# Antibody variants against a ferredoxin subunit

The target is the 3-phenylpropionate/trans-cinnamate dioxygenase ferredoxin subunit from Ekhidna.

Target sequence: MKVKLFESQAKAKEVLNDNEPRLVRAEGKEICIVRKGERIFAFQDACAHMGENLHKGKTNYLNEIVCPLHTYRFNMKTGEEAEQRCKSLKVYDIITDSEGIHLEI

Starting antibody Fv, numbered sequentially along each chain: VH: EVQLVQSGAEVKKPGSSVKVSCKASGGSSKDQAISWVRQAPGQGLEWMGVIDISGGIANYAQKFQGRVTITADESTSTAYMELSSLRSEDTAVYYCARGPRPHAVMAYWGQGTLVTVSS VL: NFMLTQPHSVSESPGKTVTISCTRSSGSVEDFKIQWYQQRPGSAPTTVIYESTKRASGVPDRFSGSIDSSSNSASLTISGLKTEDEADYYCQSDSLDFTEVVFGGGTKLTVL

A model of the two together, with the target as the first chain:
Amino acid sequence: MKVKLFESQAKAKEVLNDNEPRLVRAEGKEICIVRKGERIFAFQDACAHMGENLHKGKTNYLNEIVCPLHTYRFNMKTGEEAEQRCKSLKVYDIITDSEGIHLEI
Amino acid sequence: EVQLVQSGAEVKKPGSSVKVSCKASGGSSKDQAISWVRQAPGQGLEWMGVIDISGGIANYAQKFQGRVTITADESTSTAYMELSSLRSEDTAVYYCARGPRPHAVMAYWGQGTLVTVSS
Amino acid sequence: NFMLTQPHSVSESPGKTVTISCTRSSGSVEDFKIQWYQQRPGSAPTTVIYESTKRASGVPDRFSGSIDSSSNSASLTISGLKTEDEADYYCQSDSLDFTEVVFGGGTKLTVL
Repeated sequence: MKVKLFESQAKAKEVLNDNEPRLVRAEGKEICIVRKGERIFAFQDACAHMGENLHKGKTNYLNEIVCPLHTYRFNMKTGEEAEQRCKSLKVYDIITDSEGIHLEI
Repeated sequence: EVQLVQSGAEVKKPGSSVKVSCKASGGSSKDQAISWVRQAPGQGLEWMGVIDISGGIANYAQKFQGRVTITADESTSTAYMELSSLRSEDTAVYYCARGPRPHAVMAYWGQGTLVTVSS
Repeated sequence: NFMLTQPHSVSESPGKTVTISCTRSSGSVEDFKIQWYQQRPGSAPTTVIYESTKRASGVPDRFSGSIDSSSNSASLTISGLKTEDEADYYCQSDSLDFTEVVFGGGTKLTVL
């Protein structure tokens, strides 16, 4: 199922600051999104370690989302935890087409 | 065994640019992040930036933002670092480094590339 | 401004034990892992310790890493010192905002 997030890249850049995690609620799910340039990452907002909200965290130079509670690091592209100490995050596809930028749930 | 092989030494004039290559061999290219670190003569190590080869997404140290461009060619497992507007202070050995999955980006180091900036 | 502070130099005799410290100016060493690199003269760095306590592949077990939360520091300890251990040692960690990799100033180890 596709949910339109933005009409265009220009609109996405206007709304989302670079590397600033944001919460999206769609289809009964809480999803964290992060923009880096024209790339948007989307993943479950609940940290796989202890459920802390990842949109309250930070990103790092390896393009990982860093959980604010215990600094667990998850690859924003794959959802994998850096040390494989817990299960991977569910990641969601971002689809860009002539209609805009979409989150696929 | 992971190996990182860099391009050869270069002599450059002030105001020009240099592009150093770093070819990774061995291991999986899928999970590579390549950092660039420089070392001026008699000085310590200084991080310049990193690229995720599979995603093509670079991140830069603020000091070098606007002068450095890091790119990658996934098909050849090669990363590139280009530094523009060269000054004598940019004379250094430039290293590439790769972290093993899922660890830090700098577990394996290239041999270094000497870049000399002189008039 | 975030800093990693190392002693400028240390020296010790062969067969003895040396400890090199690395202190974070902010952010806990429990949350910000420390890496250690060895650089022999004229050579590229090699990784000795990663994630504060883990030895890199091929590194002898006489090299060890530890942390001390009360002083907010990491330590590289080398027991049974050999002349081949004479090198510069750099610690490395992340900036407080995770945007940059930061190196300590380096420690020159002399084995007398």

All structures and binding effects here are computed predictions, not measurements.

## The heavy-chain CDR-H2 loop and its neighbours

Q: Heavy-chain Ile57 rests against target Lys36, Arg39, Phe41 and Asn63, and heavy-chain Pro102 against target Ala82. Light-chain Phe98 and Val101 both meet target Tyr61. Does binding survive changing Ile57 to Leu, Pro102 to His, Phe98 to Arg and Val101 to Ile?

A: Yes, predicted binding is about the same, and the start remains the running best. Light-chain Arg98 sits near the like-charged target Arg73 but keeps the backbone hydrogen bond to target Tyr61, which may explain the tolerance.

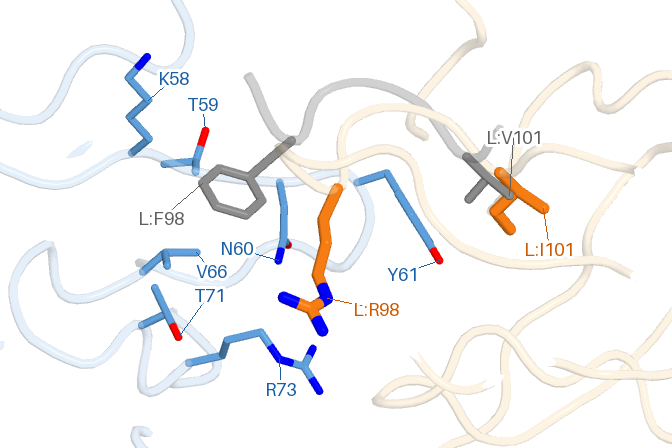
Light-chain Phe98 to Arg and Val101 to Ile, with old side chains gray, new ones orange, and target residues, including Asn60, Tyr61 and Arg73, blue. Each close-up shows one of several predicted models, with close polar atoms joined by dashes; the text goes by what most predictions agree on, which may be fewer bonds.

Q: A variant combines heavy-chain Ile57 to Glu, Ala58 to Glu and Val105 to Leu with light-chain Glu100 to Val. Ile57 and, faintly, Ala58 touch target Lys36; Val105 has no steady contact; Glu100 grazes target Tyr61. Which binds more tightly, variant or running best?

A: The running best, by a wide predicted margin. The variant cannot be placed reliably, so contacts cannot single out a cause.

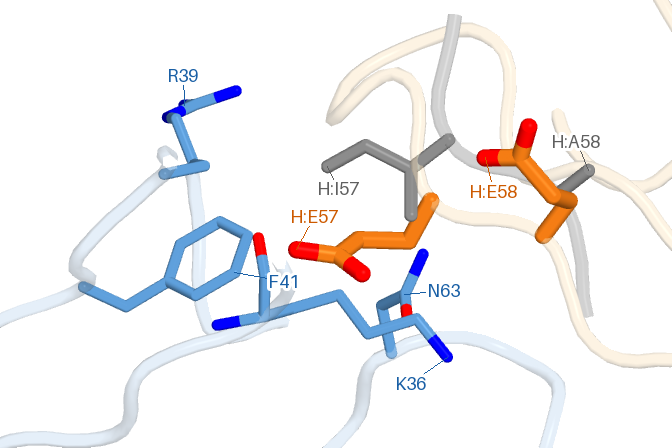
Heavy-chain Ile57 to Glu and Ala58 to Glu, overlaid on the earlier pose beside target Lys36, Arg39, Phe41 and Asn63.

Q: Heavy-chain Asp52 forms a salt bridge with target Lys77, and heavy-chain Asn59 hydrogen-bonds to target Lys36, Asn63 and the Tyr61 backbone. If the budget covers only improvements, does Asp52 to Glu with Asn59 to Met qualify?

A: It doesn't; predicted binding falls, and the pose is uncertain. Methionine cannot reproduce the amide's hydrogen bonds, though the longer glutamate may also matter.

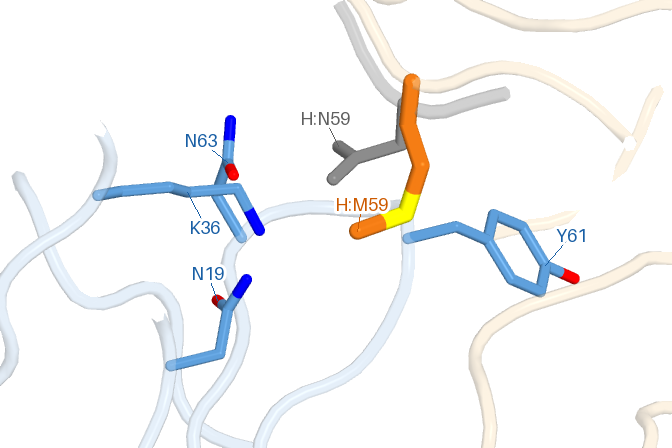
Heavy-chain Asn59 to Met, with target Lys36, Tyr61 and Asn63.

Q: Heavy-chain Ala58 only brushes target Lys36. Does Ala58 to Asp alone impair binding?

A: Yes, severely in the prediction, leaving no dependable pose. An acid near lysine looks attractive, so the contacts don't explain this. Together with the Glu58 variant, it suggests that acids fit poorly here.

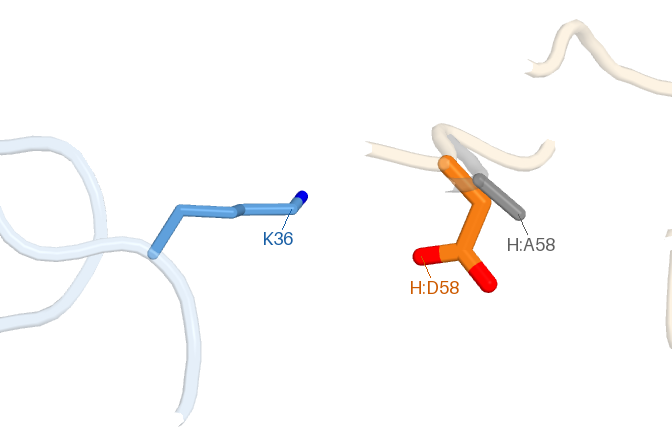
Heavy-chain Ala58 to Asp, overlaid on the earlier pose beside target Lys36.

## Around target Tyr61 and out to the rim

Q: Light-chain Val101 lies against target Tyr61. Does binding survive Val101 to Ala intact?

A: Yes, and predicted binding improves greatly, making this the running best. Alanine still touches Tyr61, and light-chain Phe98 gains contact with target Thr71. The smaller side chain may let the loop settle around the tyrosine.

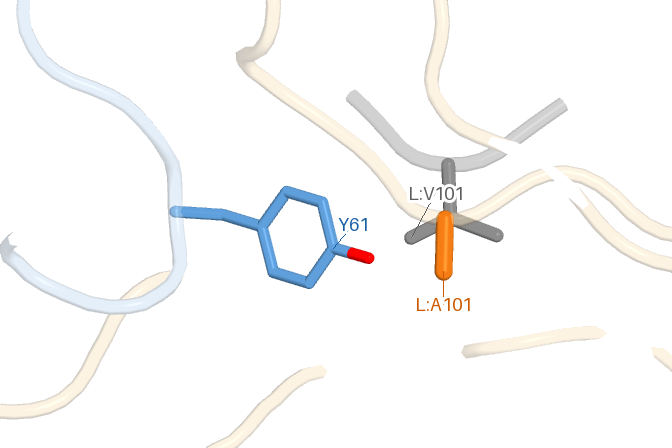
Light-chain Val101 to Ala, with target Tyr61.

Q: Heavy-chain Lys30 has no lasting target contact. Compare Lys30 to Arg with the running best: which binds more tightly?

A: Neither; they look equivalent in the prediction, and the running best stands. Arginine merely grazes target Gln84, probably too lightly to matter.

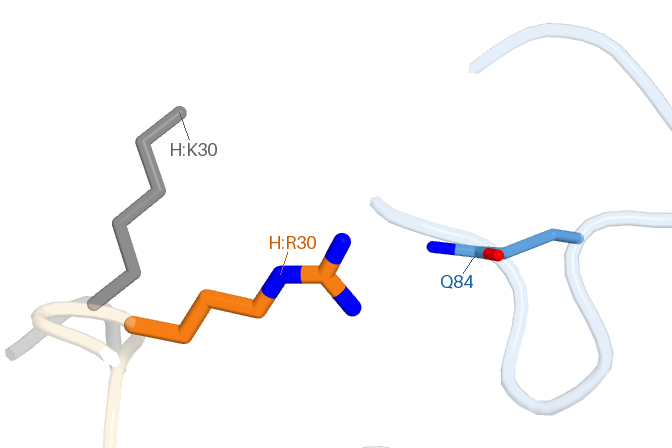
Heavy-chain Lys30 to Arg, with target Gln84.

Q: Light-chain Thr99 just reaches target Tyr61. Does Thr99 to Trp qualify as an improvement?

A: It doesn't; predicted binding goes down. Tryptophan contacts target Asn19, Thr59, Asn60 and Tyr61 and hydrogen-bonds to the target's Thr59 backbone. These gains don't explain the decline; accommodating the bulky ring may carry a cost.

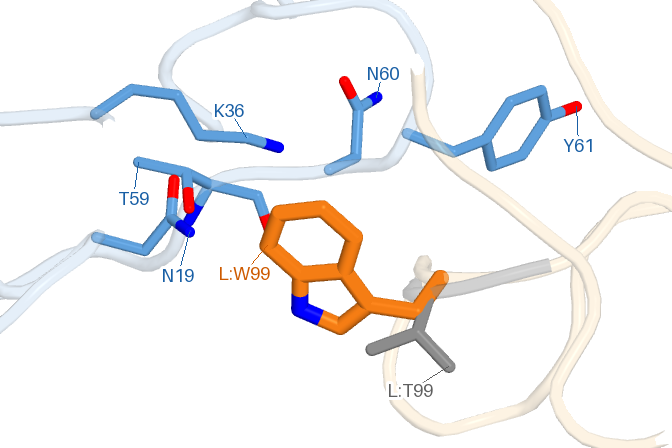
Light-chain Thr99 to Trp, with target Asn19, Thr59, Asn60 and Tyr61.

Q: Heavy-chain Asn59 hydrogen-bonds to target Lys36, Tyr61 and Asn63, while heavy-chain Val105 now touches target Leu62. Does Asn59 to Leu with Val105 to Trp impair binding?

A: Yes, predicted binding drops sharply, and no clear pose emerges. Lost hydrogen bonds, crowding by tryptophan, or both could be responsible.

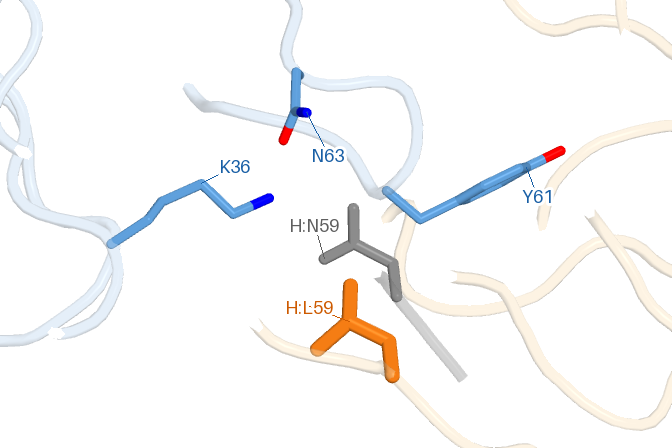
Heavy-chain Asn59 to Leu, with target Lys36, Tyr61 and Asn63.

Q: Light-chain Asp94 sits against target Tyr61 and hydrogen-bonds to it. Does binding survive Asp94 to Val?

A: No, it is predicted to weaken greatly, without a trustworthy pose. Valine's side chain cannot hydrogen-bond, so this lone substitution suggests that the tyrosine needs a polar partner.

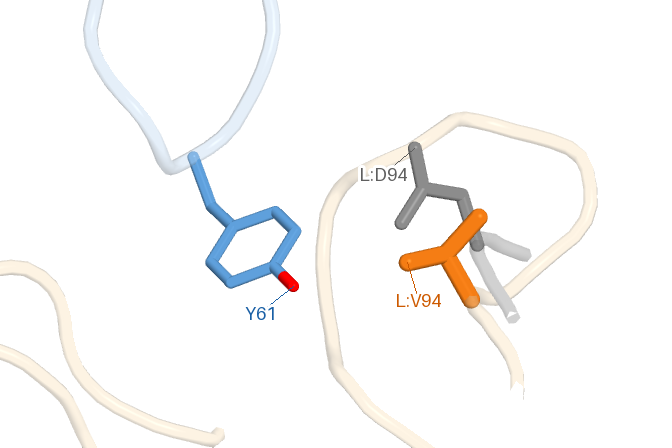
Light-chain Asp94 to Val, with target Tyr61.

## The loops facing target Lys36, Tyr61, Lys77 and Ala82

Q: Heavy-chain Asp52 now only skims target Asn63 and Lys77, and heavy-chain Pro102 and His103 skim target Ala82. A variant changes Asp52 to Glu, Pro102 to Arg and His103 to Trp, plus light-chain Asp94 to Phe beside target Tyr61. Does it or the running best bind more tightly?

A: The running best is predicted to, by far. The variant's placement is unresolved. Losing the Asp94 hydrogen bond is a plausible cause, but the other substitutions may contribute.

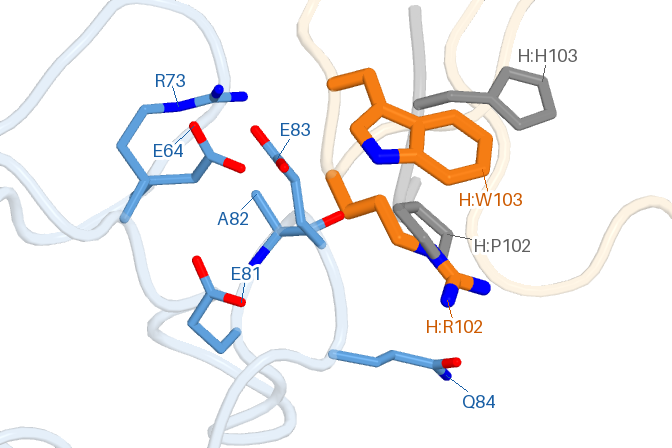
Heavy-chain Pro102 to Arg and His103 to Trp, with target Glu64, Arg73, Ala82 and Glu83.

Q: Take heavy-chain Lys30 to Arg, Gly55 to Asp and Ile57 to Leu, with light-chain Phe98 to Leu. Lys30 has no steady partner, Gly55 grazes target Arg39 and Lys77, Ile57 covers the patch around target Phe41, and Phe98 lies against target Lys58, Asn60, Val66 and Thr71. Does this merit a budget reserved for improvements?

A: It does; predicted binding rises, and all these substitutions enter the running best. Heavy-chain Asp55 forms salt bridges with target Arg39 and Lys77, and light-chain Lys54 gains one with target Glu83. Both leucines keep part of the earlier packing, and heavy-chain Arg30 stays unengaged. Charge pairing plausibly helps, though no variant isolates it.

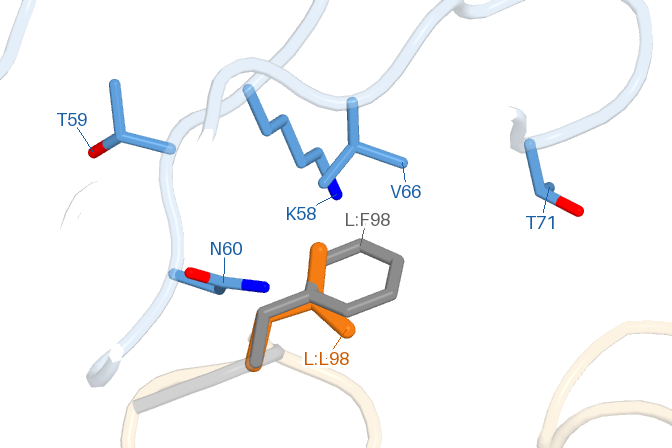
Light-chain Phe98 to Leu, with target Lys58, Asn60, Val66 and Thr71.

Q: Heavy-chain Ala58 brushes target Lys36, and heavy-chain Pro102 rests on target Ala82 and Glu83. Does Ala58 to Thr with Pro102 to Ala impair binding?

A: No; modelled binding holds about level, and the running best stays. The Thr58 backbone hydrogen-bonds to target Lys36, while Ala102 retains contact with target Ala82. Both positions seem to tolerate small, neutral replacements.

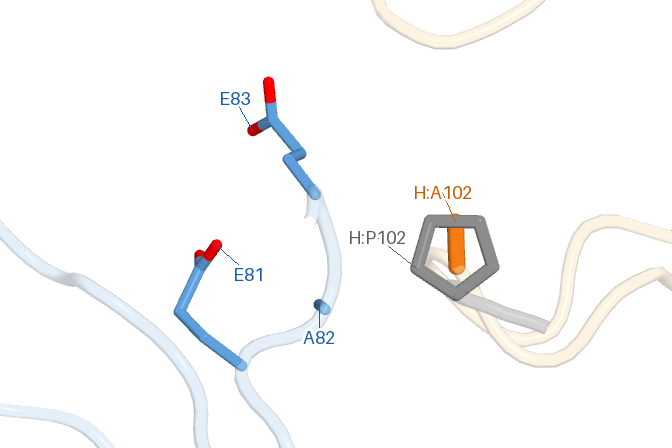
Heavy-chain Pro102 to Ala, with target Glu81, Ala82 and Glu83.

Q: Heavy-chain Asn59 hydrogen-bonds to target Lys36, Tyr61 and Asn63, and light-chain Asp31 touches target Thr71. Does binding survive Asn59 to Val with Asp31 to Trp?

A: No, computed binding is far weaker. Val59 still touches target Tyr61 but loses the hydrogen bonds, and heavy-chain Asp55 loses its bridge to target Lys77. Trp31 stays against target Thr71. The missing polar contacts are the likelier cause, although tryptophan may share responsibility.

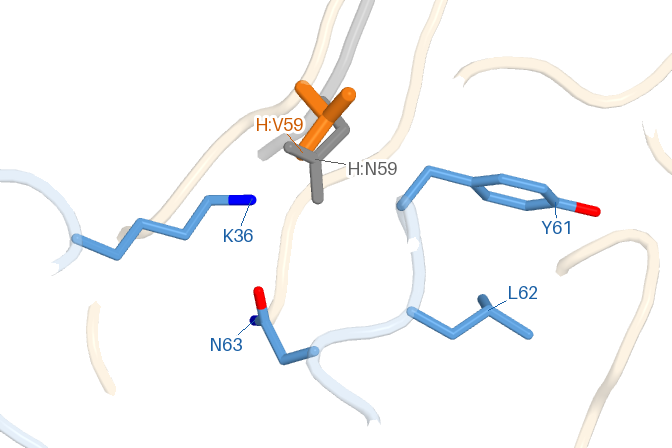
Heavy-chain Asn59 to Val, with target Lys36, Tyr61, Leu62 and Asn63.

Q: A variant joins heavy-chain Asp31 to Arg and Leu57 to Ile with light-chain Glu51 to Asp and Asp94 to Ser. Beforehand, Asp31 lacks steady contacts, Leu57 meets target Lys36, Arg39 and Phe41, Glu51 abuts target Glu83, and Asp94 hydrogen-bonds to target Tyr61. Which binds more tightly, variant or running best?

A: The running best, by a large predicted margin. Heavy-chain Arg31 gains a salt bridge with target Glu64, and heavy-chain His103 engages target Ala82 and Glu83. Ile57 and Asp51 keep their predecessors' contacts, but Ser94 hardly reaches target Tyr61. That lost hydrogen bond may outweigh the gains.

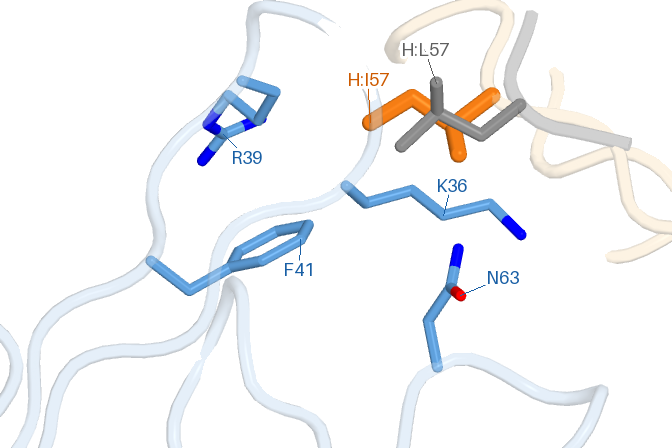
Heavy-chain Leu57 to Ile, with target Lys36, Arg39 and Phe41.

## The CDR-H3 and CDR-L3 loops

Q: Heavy-chain Pro100 has no stable target contact, and light-chain Thr99 grazes target Tyr61. Does Pro100 to Asp with Thr99 to Asn qualify as an improvement?

A: It doesn't; predicted binding is flat, so neither is kept. Neither new residue engages the target further. Elsewhere, heavy-chain Val105 gains contact with target Leu62 while contacts with target Ala82 and Glu83 are lost, perhaps an even trade.

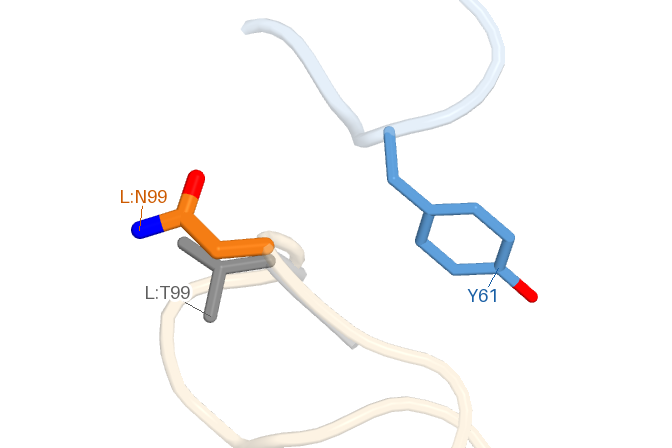
Light-chain Thr99 to Asn, with target Tyr61.

Q: Heavy-chain Gly99 makes no persistent contact, while heavy-chain Pro102 touches target Ala82 and Glu83. Does Gly99 to Ile with Pro102 to Ala impair binding?

A: No, it improves predicted binding and becomes the running best. Ile99 nestles against target Leu62, while Ala102 makes only glancing contacts. The heavy-chain Arg101 backbone hydrogen-bonds to target Arg73, and heavy-chain His103 meets target Glu83, although light-chain contacts with target Thr71 and Glu83 are lost. Since Ala102 earlier appeared in a neutral variant, the new hydrophobic contact is the likelier contributor, but it is not tested alone.

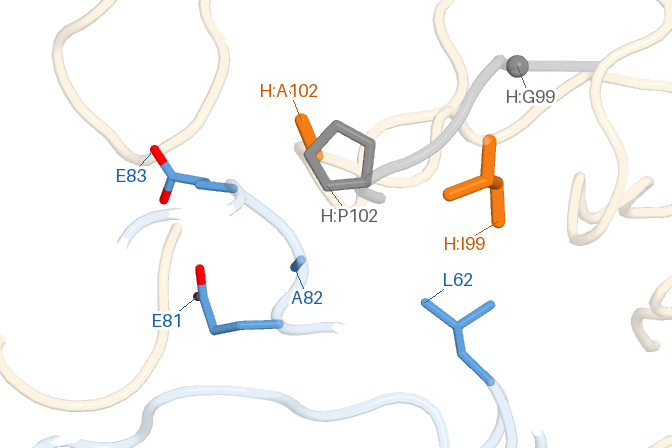
Heavy-chain Gly99 to Ile and Pro102 to Ala, with target Leu62, Ala82 and Glu83.

## The whole interface

This last variant is the overall best, with a confidently modelled interface and far better predicted binding than the start. It carries heavy-chain Lys30 to Arg, Gly55 to Asp, Ile57 to Leu, Gly99 to Ile and Pro102 to Ala, plus light-chain Phe98 to Leu and Val101 to Ala.

Final design: VH: EVQLVQSGAEVKKPGSSVKVSCKASGGSSRDQAISWVRQAPGQGLEWMGVIDISDGLANYAQKFQGRVTITADESTSTAYMELSSLRSEDTAVYYCARIPRAHAVMAYWGQGTLVTVSS VL: NFMLTQPHSVSESPGKTVTISCTRSSGSVEDFKIQWYQQRPGSAPTTVIYESTKRASGVPDRFSGSIDSSSNSASLTISGLKTEDEADYYCQSDSLDLTEAVFGGGTKLTVL

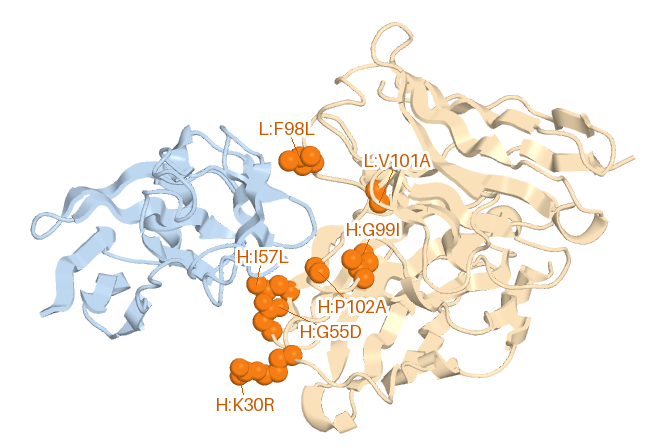
The final complex, with the target pale blue, the binder pale orange and side chains that differ from the start as orange spheres.

The predictions favor a binder that encloses target Tyr61, using heavy-chain Trp47 and Val50 for packing, a small alanine at light-chain 101, and hydrogen bonds from light-chain Asp94 and the backbone of light-chain 98. They also favor heavy-chain Asn59, whose amide links target Lys36, Asn63 and the Tyr61 backbone.

Around this core, the favored designs place aliphatic side chains at heavy-chain 57 and 99, against target Phe41 and Leu62 respectively, and an acid at heavy-chain 55. These preferences come from combined substitutions, and the Asp55 salt bridges do not persist in the final model.

The predictions disfavor acids at heavy-chain 58, tryptophan at light-chain 99, and every tested variant replacing heavy-chain Asn59 or light-chain Asp94, even when new contacts form elsewhere.